The target is a cyanobacterial CobQ/CobB/MinD/ParA nucleotide protein, or possibly one domain of it: MPVISFCNQKGGCGKTTAAVHFAFWLHRKRKKVHFIDADAQASGSFWMSALANVIPTSKIIDANDLIEQLPVLAENYAFVVVDGAPNVTESTRAILCLSNVSVTPIQPTGLDLHSASEAIRLIKSAQKISGGLPLPAIFLSRAAKNTRLKNEALAFLNEIPGVNLLKTVIHNRQAIADSFSQDTTVWSMKGAKEAAEEFDSLCQEIWSLLK

The starting design is a 94-residue minibinder: SKRKLRLFRKVAQVANKELKRAIKSGKAKKKDLREFKTAVRRGNALVLAMEISTRNYDGLMKKIFNDMKRALKKMGGPSALKSLKTITKIYGLI

The predicted pose of the binder on its target:
């Protein structure tokens, strides 16, 4: 019963959007999924309630509660998707140690690219104590369509050892921003074909890391 | 405190080594091994959380330690019982 966590170092990188969409991608495949909102801003829980709670959702922010409850949820569901706490916290560290796969969205800005190394260092610390988990995955998120800046960011990220750089790039698209405000996902929106294709590809790559 | 962290990390290290051995041997009942694995994973998570926190984790440490002991007892065998003695000695210093 894999645990897939979405974590970031900086807000606004698309963490919650990716977590919600991956949970729905699994749900659409008829998997028994539980969603954990570990972010104090509760955007993931709000989004799930606006989607009629078709995916069972728990808000669990405190590190002690995560340590006690996350393994129980993992035993009771085929998959657990965690929308992680922002920044590096006790809760973030606990989530990483209890995860099978950790997914980190990274924006193609100099500051965000620099912080990627810190996020990966934390994942490696979790791997060291847990005997090799979580499997780290990163992807370029909220990319502008400018191919030069995007390619430079991908080249930088590709040099980071011991991490799975996913091939999918999630571009900055109005349809993605609108999916939250319209109480839906990119798969249920008119005019969101490109966004839907990108999230299908992203979710397939994450799926391939599971076992 | 730094002392509690250092000692509990040693508990986790012993427990992780025993978990690896128990998986490889395949001798324990699946239920008992699963219970031990869960306790070890919780211990790992607590160690990593304690590295950046001044919060009092005494209650959670004790609960996880007791879960490890209970599971090791149920699993049985010379390796598990030796690991049980070792973590008990280390935890006694906390």
């Amino acid at each position: 019963m894999p645990v897939i966590s979405f974590c970031n170092q900086k807000g606004g990188c698309g963490k919650t959007t990716a977590a919600v969409h991956f949970a729905f991608w699994l749900h659409r495949k008829r998997k028994k999924v539980h969603f954990i909102d570990a972010d104090a801003q509760a955007s993931g829980s709000f989004w799930m309630s606006a989607l009629a709670n078709v995916i069972p959702t728990s808000k669990i922010i405190d590190a002690n509660d995560l340590i006690e409850q996350l393994p129980v949820l993992a035993e009771n569901y085929a998959f657990v998707v965690v929308d992680g706490a922002p920044n590096v916290t006790e809760s973030t560290r606990a989530i990483l140690c209890l995860s099978n796969v950790s997914v980190t969205p990274i924006q193609p800005t100099g500051l965000d690219l620099h912080s990627a190394s810190e996020a990966i260092r934390l994942i490696k610390s979790a791997q060291k104590i847990s005997g090799g988990l979580p499997l780290p995955a990163i992807f370029l998120s909220r990319a502008a369509k400018n191919t030069r800046l995007k390619n430079e960011a991908l080249a930088f990220l590709n040099e980071i050892p011991g991490v799975n750089l996913l091939k999918t790039v999630i571009h900055n698209r109005q349809a993605i921003a609108d999916s939250f405000s319209q109480d839906t996902t990119v798969w249920s929106m008119k005019g969101a074909k490109e966004a839907a294709e990108e999230f299908d590809s992203l979710c397939q790559e994450i799926w391939s890391l599971l076992k | 405190s730094k002392r509690k962290l250092r000692l509990f990390r040693k508990v986790a290290q012993v427990a992780n080594k025993e978990l690896k051995r128990a998986i490889k041997s395949g001798k324990a009942k699946k239920k008992d091994l699963r219970e031990f694995k869960t306790a070890v994973r919780r211990g790992n998570a607590l160690v990593l959380a304690m590295e950046i926190s001044t919060r009092n984790y005494d209650g959670l440490m004790k609960k996880i330690f007791n879960d490890m002991k209970r599971a090791l007892k149920k699993m049985g065998g010379p390796s598990a019982l030796k690991s049980l003695k070792t973590i008990t000695k280390i935890y006694g210093l906390i």

The site is mostly helical. The target's I67, A94, C97, L98 and I129 offer nonpolar surface, while its E68, E90 and R93 supply charge. The binder lays its second helix across this face, with contributions from the following loop and third helix. Every structure and outcome here comes from computation, with no binding measured.

The first mutant changes the binder's R to S at position 42 and N to Y at position 44, and is predicted to be very harmful. R42 lies against the target's I67, E68 and P71, hydrogen bonding to the backbone of I67 and E68. Serine is too short to do the same, while Y44 keeps its contact with the target's I129. Position 42 is the likelier culprit.

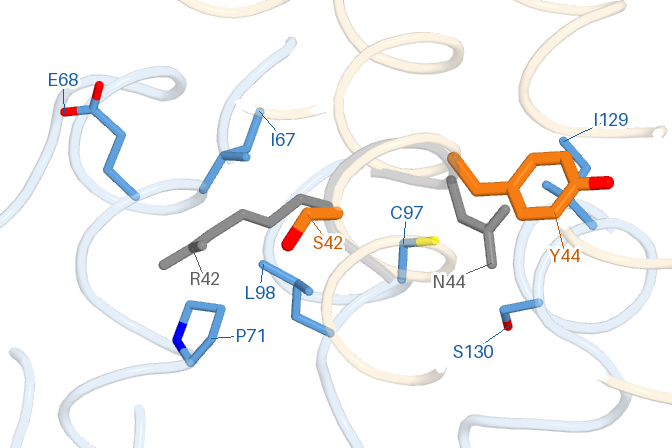
R to S at position 42 and N to Y at position 44 near the target's I67, E68 and I129, with old side chains gray, new ones orange and target residues blue. Each close-up shows one of several predicted models, with close polar atoms joined by dashes; the discussion ignores those that don't recur across predictions.

Changing I to T at position 52 is predicted to be harmful. Isoleucine covers the target's T89, E90 and R93, but the smaller, more polar threonine reaches only R93, which suggests that nonpolar bulk matters here.

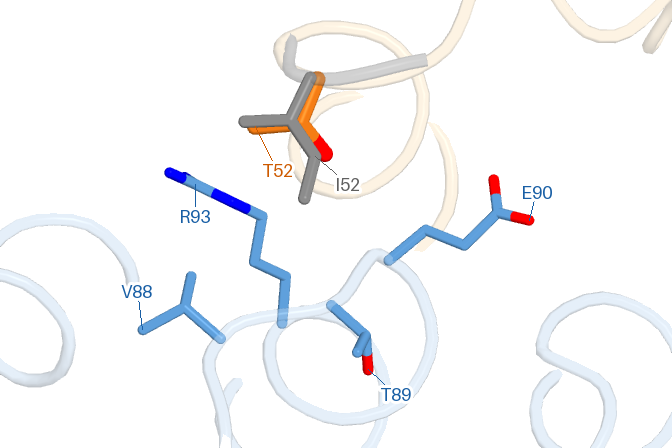
I to T at position 52, with the target's T89, E90 and R93.

Together, N to K at position 44 and A to V at position 49 are predicted to be harmless. Lysine adds a hydrogen bond to the backbone of the target's S130, and valine reaches past the target's E90 to A63 and A94. The extra contacts bring no net gain, so the starting design remains the running best.

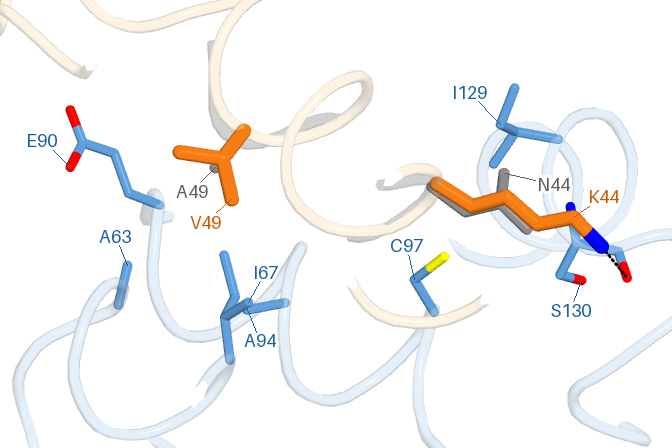
N to K at position 44 and A to V at position 49, with the target's A63, E90, A94 and S130.

Pairing S to R at position 53 with L to A at position 60 is predicted to be very harmful. In the loop, S53 hydrogen bonds to the target's E90, but arginine finds no lasting partner. On the third helix, L60 rests against the target's N64, I67 and E68, whereas alanine only grazes N64. Either loss could contribute.

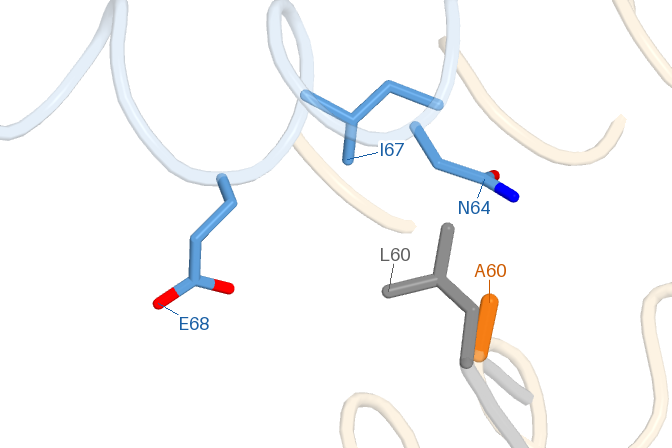
L to A at position 60, with the target's N64, I67 and E68.

The mutant with L to I at position 48 and L to F at position 60 is predicted to be harmful. Isoleucine keeps leucine's contacts with the target's R93, C97, S125 and A126 and adds I129, but the backbone hydrogen bond to R93 disappears. Phenylalanine loses the target's E68. Both positions may be sensitive to shape.

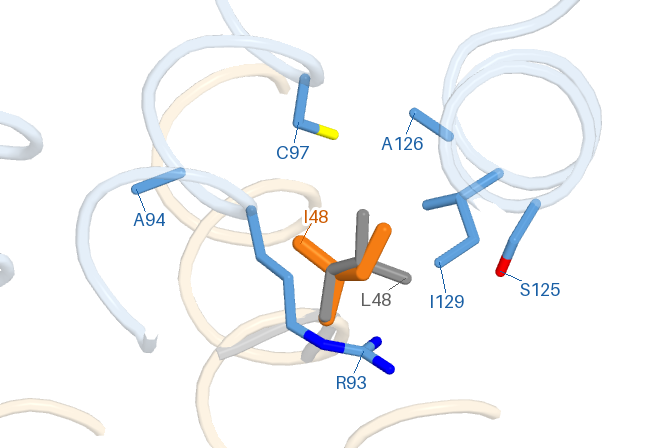
L to I at position 48, with the target's R93, C97, A126 and I129.

R to H at position 42 is predicted to be very harmful. The complex can no longer be modelled reliably, so histidine's contacts are unknown. It plausibly lacks the reach for arginine's hydrogen bonds to the target backbone.

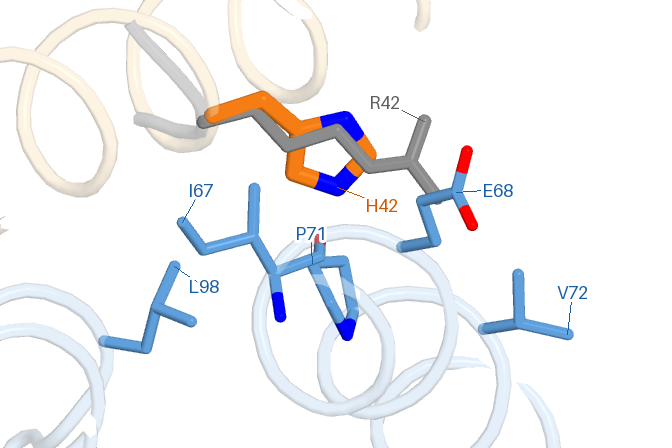
R to H at position 42, overlaid on the earlier design's pose, with the target's I67, E68 and P71.

Combining R to L at position 41 with S to A at position 53 is predicted to be helpful. R41 gives up a hydrogen bond to the backbone of the target's L98, and S53 gives up one to E90. Their replacements make only light contact, but the binder's T54 backbone now bonds to E90 and its Y57 leans against it. The loop may settle better, though neither mutation can be credited alone. This becomes the running best.

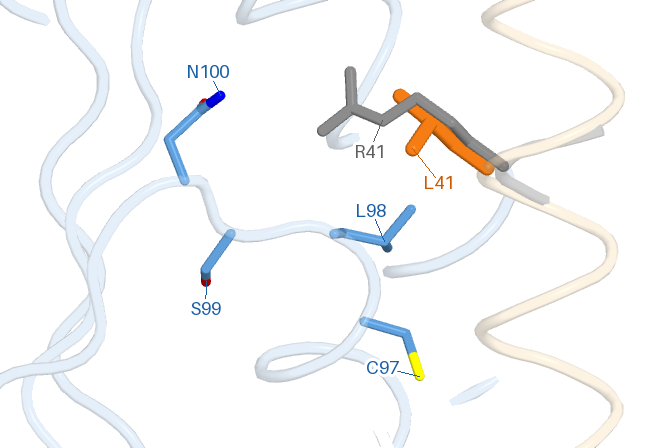
R to L at position 41, with the target's C97 and L98.

On that background, N to K at position 44 plus L to W at position 48 is predicted to be harmful. Lysine bonds to the backbone of the target's I129, and tryptophan adds the target's L122 and S125. However, the binder's A45 loses the target's A94 and its V47 loses I129, as though the large ring displaces the helix.

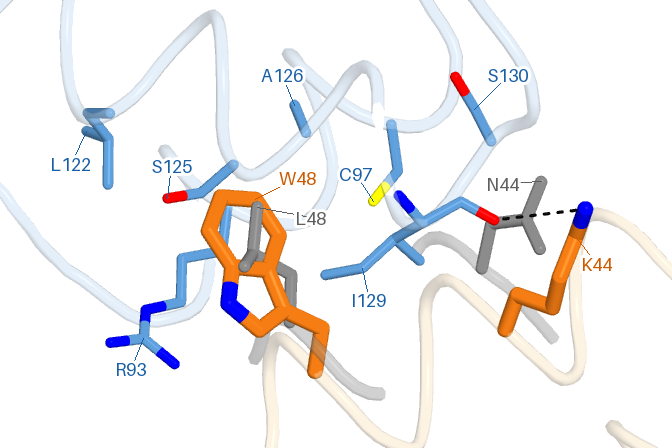
N to K at position 44 and L to W at position 48, with the target's L122, S125 and I129.

A lone change of L to M at position 48 is predicted to be helpful. Methionine also reaches the target's L122 and S125 while keeping all of leucine's contacts, including the backbone bond to R93. Its slim, flexible chain probably fills the space without crowding it. The running best now carries M48.

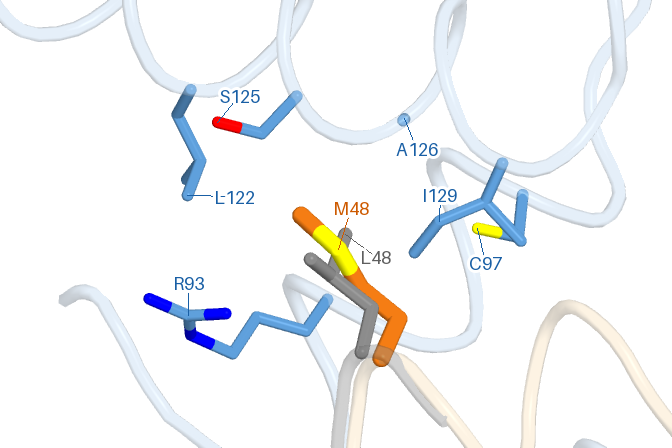
L to M at position 48, with the target's R93, L122 and S125.

Next come L to Y at position 46 and I to E at position 52, a pair predicted to be very harmful. Tyrosine keeps little of leucine's contact with the target's I67. Glutamate, like threonine earlier, retains only the target's R93, and its charge may sit poorly near E90. The binder's T54 and Y57 also lose contacts with E90.

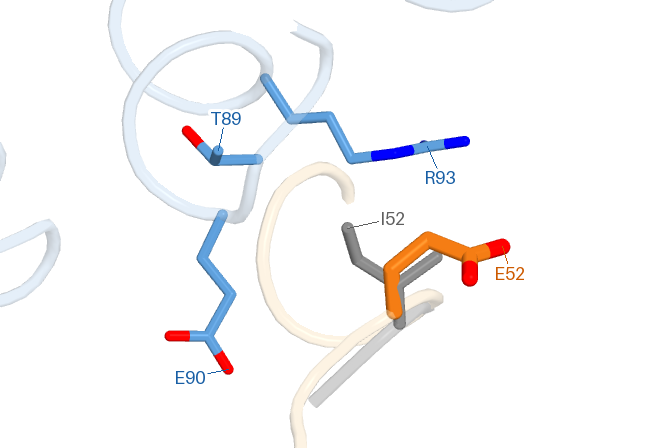
I to E at position 52, with the target's T89, E90 and R93.

By itself, M to W at position 48 is predicted to be very harmful. Tryptophan keeps methionine's contacts and adds the target's L96, while the binder loses its N16 hydrogen bond to the target's I129 and its R34 salt bridge to E75. Touching more is evidently not enough, and the ring may simply be too bulky.

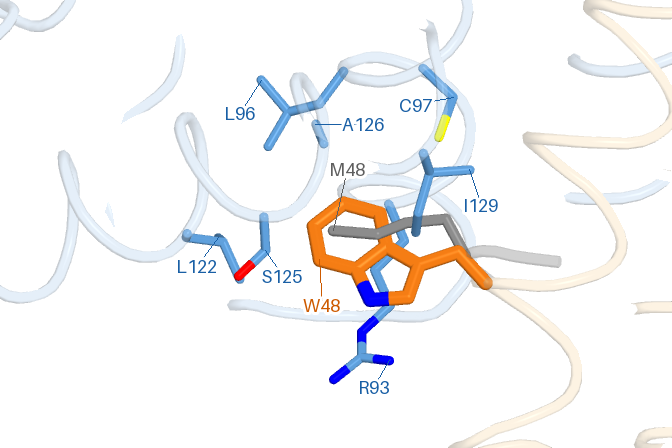
M to W at position 48, with the target's L96, C97, L122 and I129.

A to V at position 49, this time with A to V at position 71, is predicted to be helpful. V49 again extends to the target's A63 and A94, a natural match for a small nonpolar group. The binder's position 71, on the third helix, makes no lasting target contact either way. V49 is the visible change, but its earlier pairing was neutral, so the credit stays uncertain. Both valines join the running best.

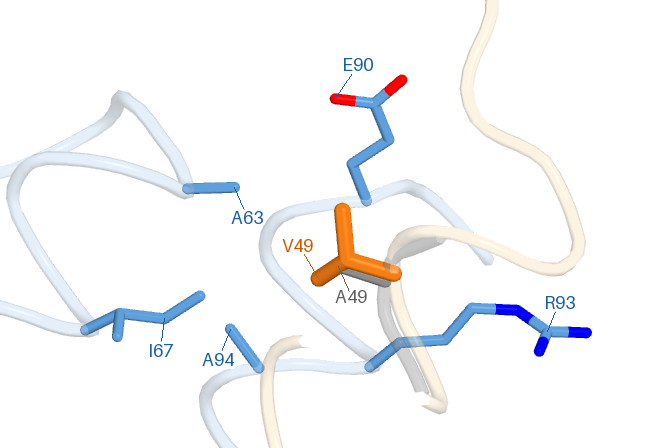
A to V at position 49, with the target's A63, E90 and A94.

Swapping L to M at position 46 is predicted to be harmless. Contact with the target's I67 thins, while the binder's N44 picks up the target's C97. With nothing gained overall, L46 stays.

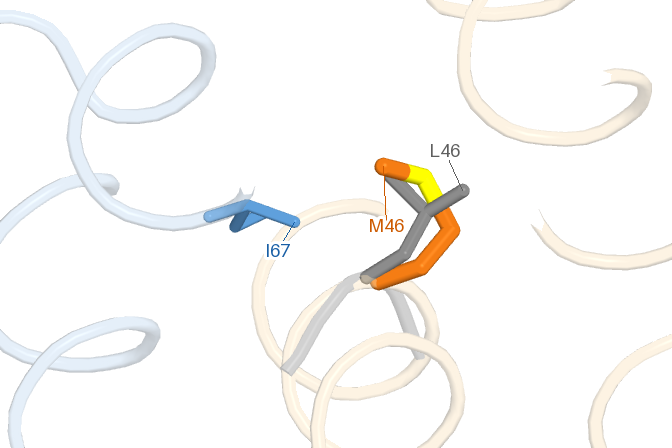
L to M at position 46, with the target's I67.

The mutation of V to E at position 49 is predicted to be very harmful. Glutamate keeps valine's neighbors and bonds to the backbone of the target's A94, but puts negative charge beside the target's E90. Repulsion is the likely cost, and the binder's M48 and E51 also lose their polar links to the target's R93.

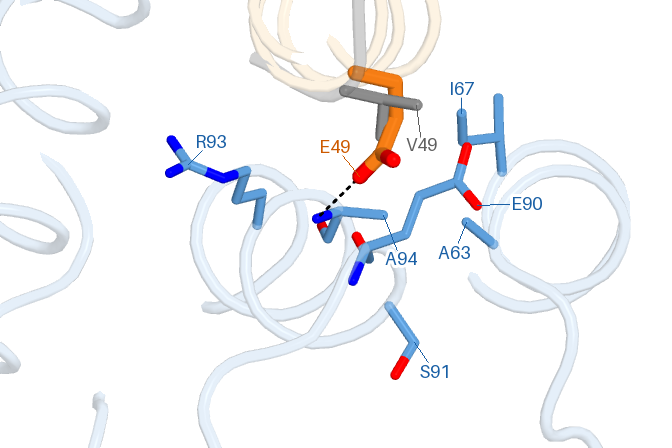
V to E at position 49, with the target's A63, E90, R93 and A94.

With R to Y at position 42 and L to T at position 60, the mutant is predicted to be very harmful. No trustworthy placement emerges, leaving no new contacts to read. Both original residues touch the target's I67 and E68, so the pair probably undermines that shared patch.

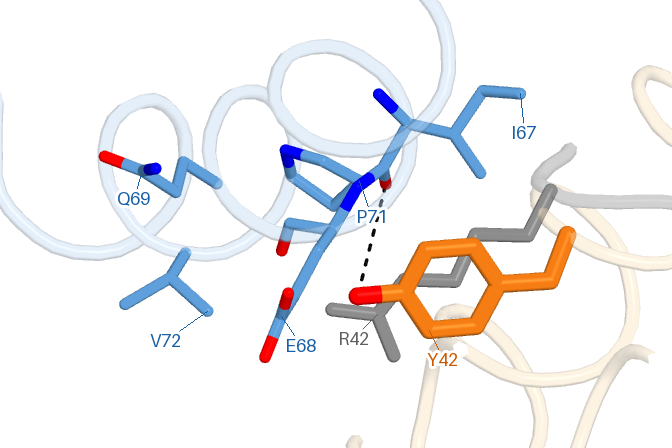
R to Y at position 42, with the target's I67, E68 and P71.

E to Q at position 51 is predicted to be harmless. A salt bridge with the target's R93 becomes a hydrogen bond, suggesting that a neutral polar partner suffices. The running best keeps E51.

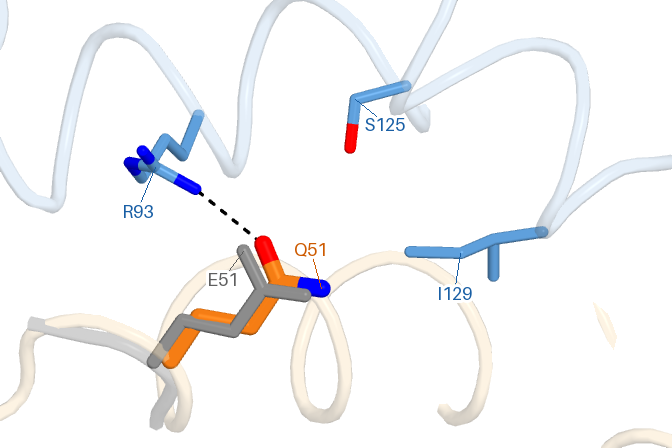
E to Q at position 51, with the target's R93.

A to W at position 45 is predicted to be very harmful. Alanine nestles among the target's I67, A94 and L98. With tryptophan the binder's placement becomes uncertain, most likely because the ring has no room.

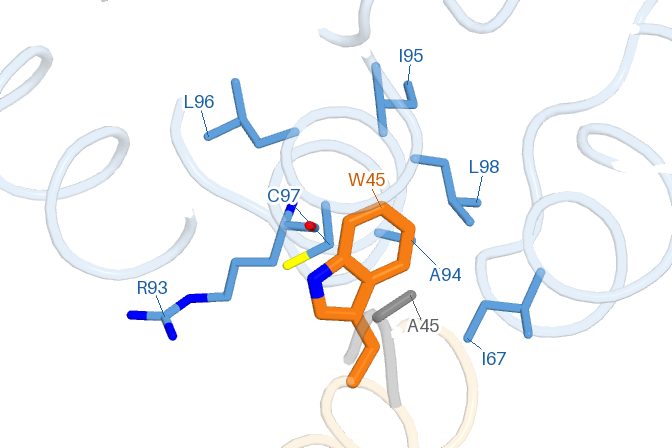
A to W at position 45, overlaid on the earlier design's pose, with the target's I67, A94 and L98.

The best design overall carries L41, M48, V49, A53 and V71. It is predicted to be a large improvement on the start, with a confidently modelled interface: SKRKLRLFRKVAQVANKELKRAIKSGKAKKKDLREFKTAVLRGNALVMVMEIATRNYDGLMKKIFNDMKRVLKKMGGPSALKSLKTITKIYGLI

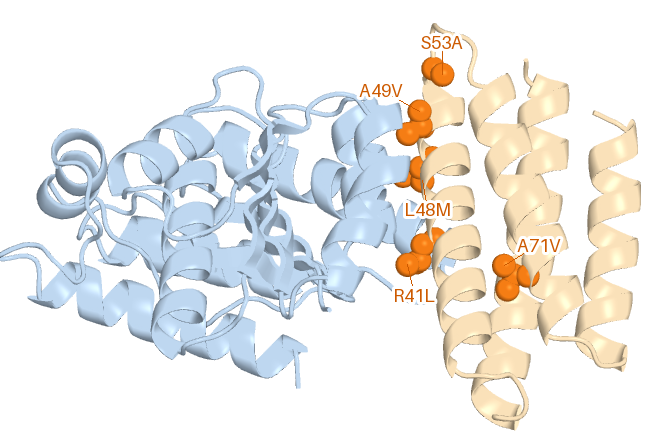
The final complex, with the target pale blue, the binder pale orange and side chains that differ from the start as orange spheres.

For this target, the predictions favor a binder helix with closely fitted side chains: tiny A45 against the target's I67, A94 and L98, flexible M48 reaching toward L122, a small nonpolar residue at position 49, and I52 across T89, E90 and R93. They also favor keeping the binder's R42 for its hydrogen bonds to the target backbone at I67 and E68. Its neighbor on that patch, L60, looks worth keeping too, although it is only ever changed alongside another position.

There is more freedom at binder position 46, which accepts leucine or methionine, and at position 51, where glutamate or glutamine can meet the target's R93. The predictions argue against tryptophan at positions 45 and 48, a small polar residue at position 52, and negative charge at position 49, next to the target's E90.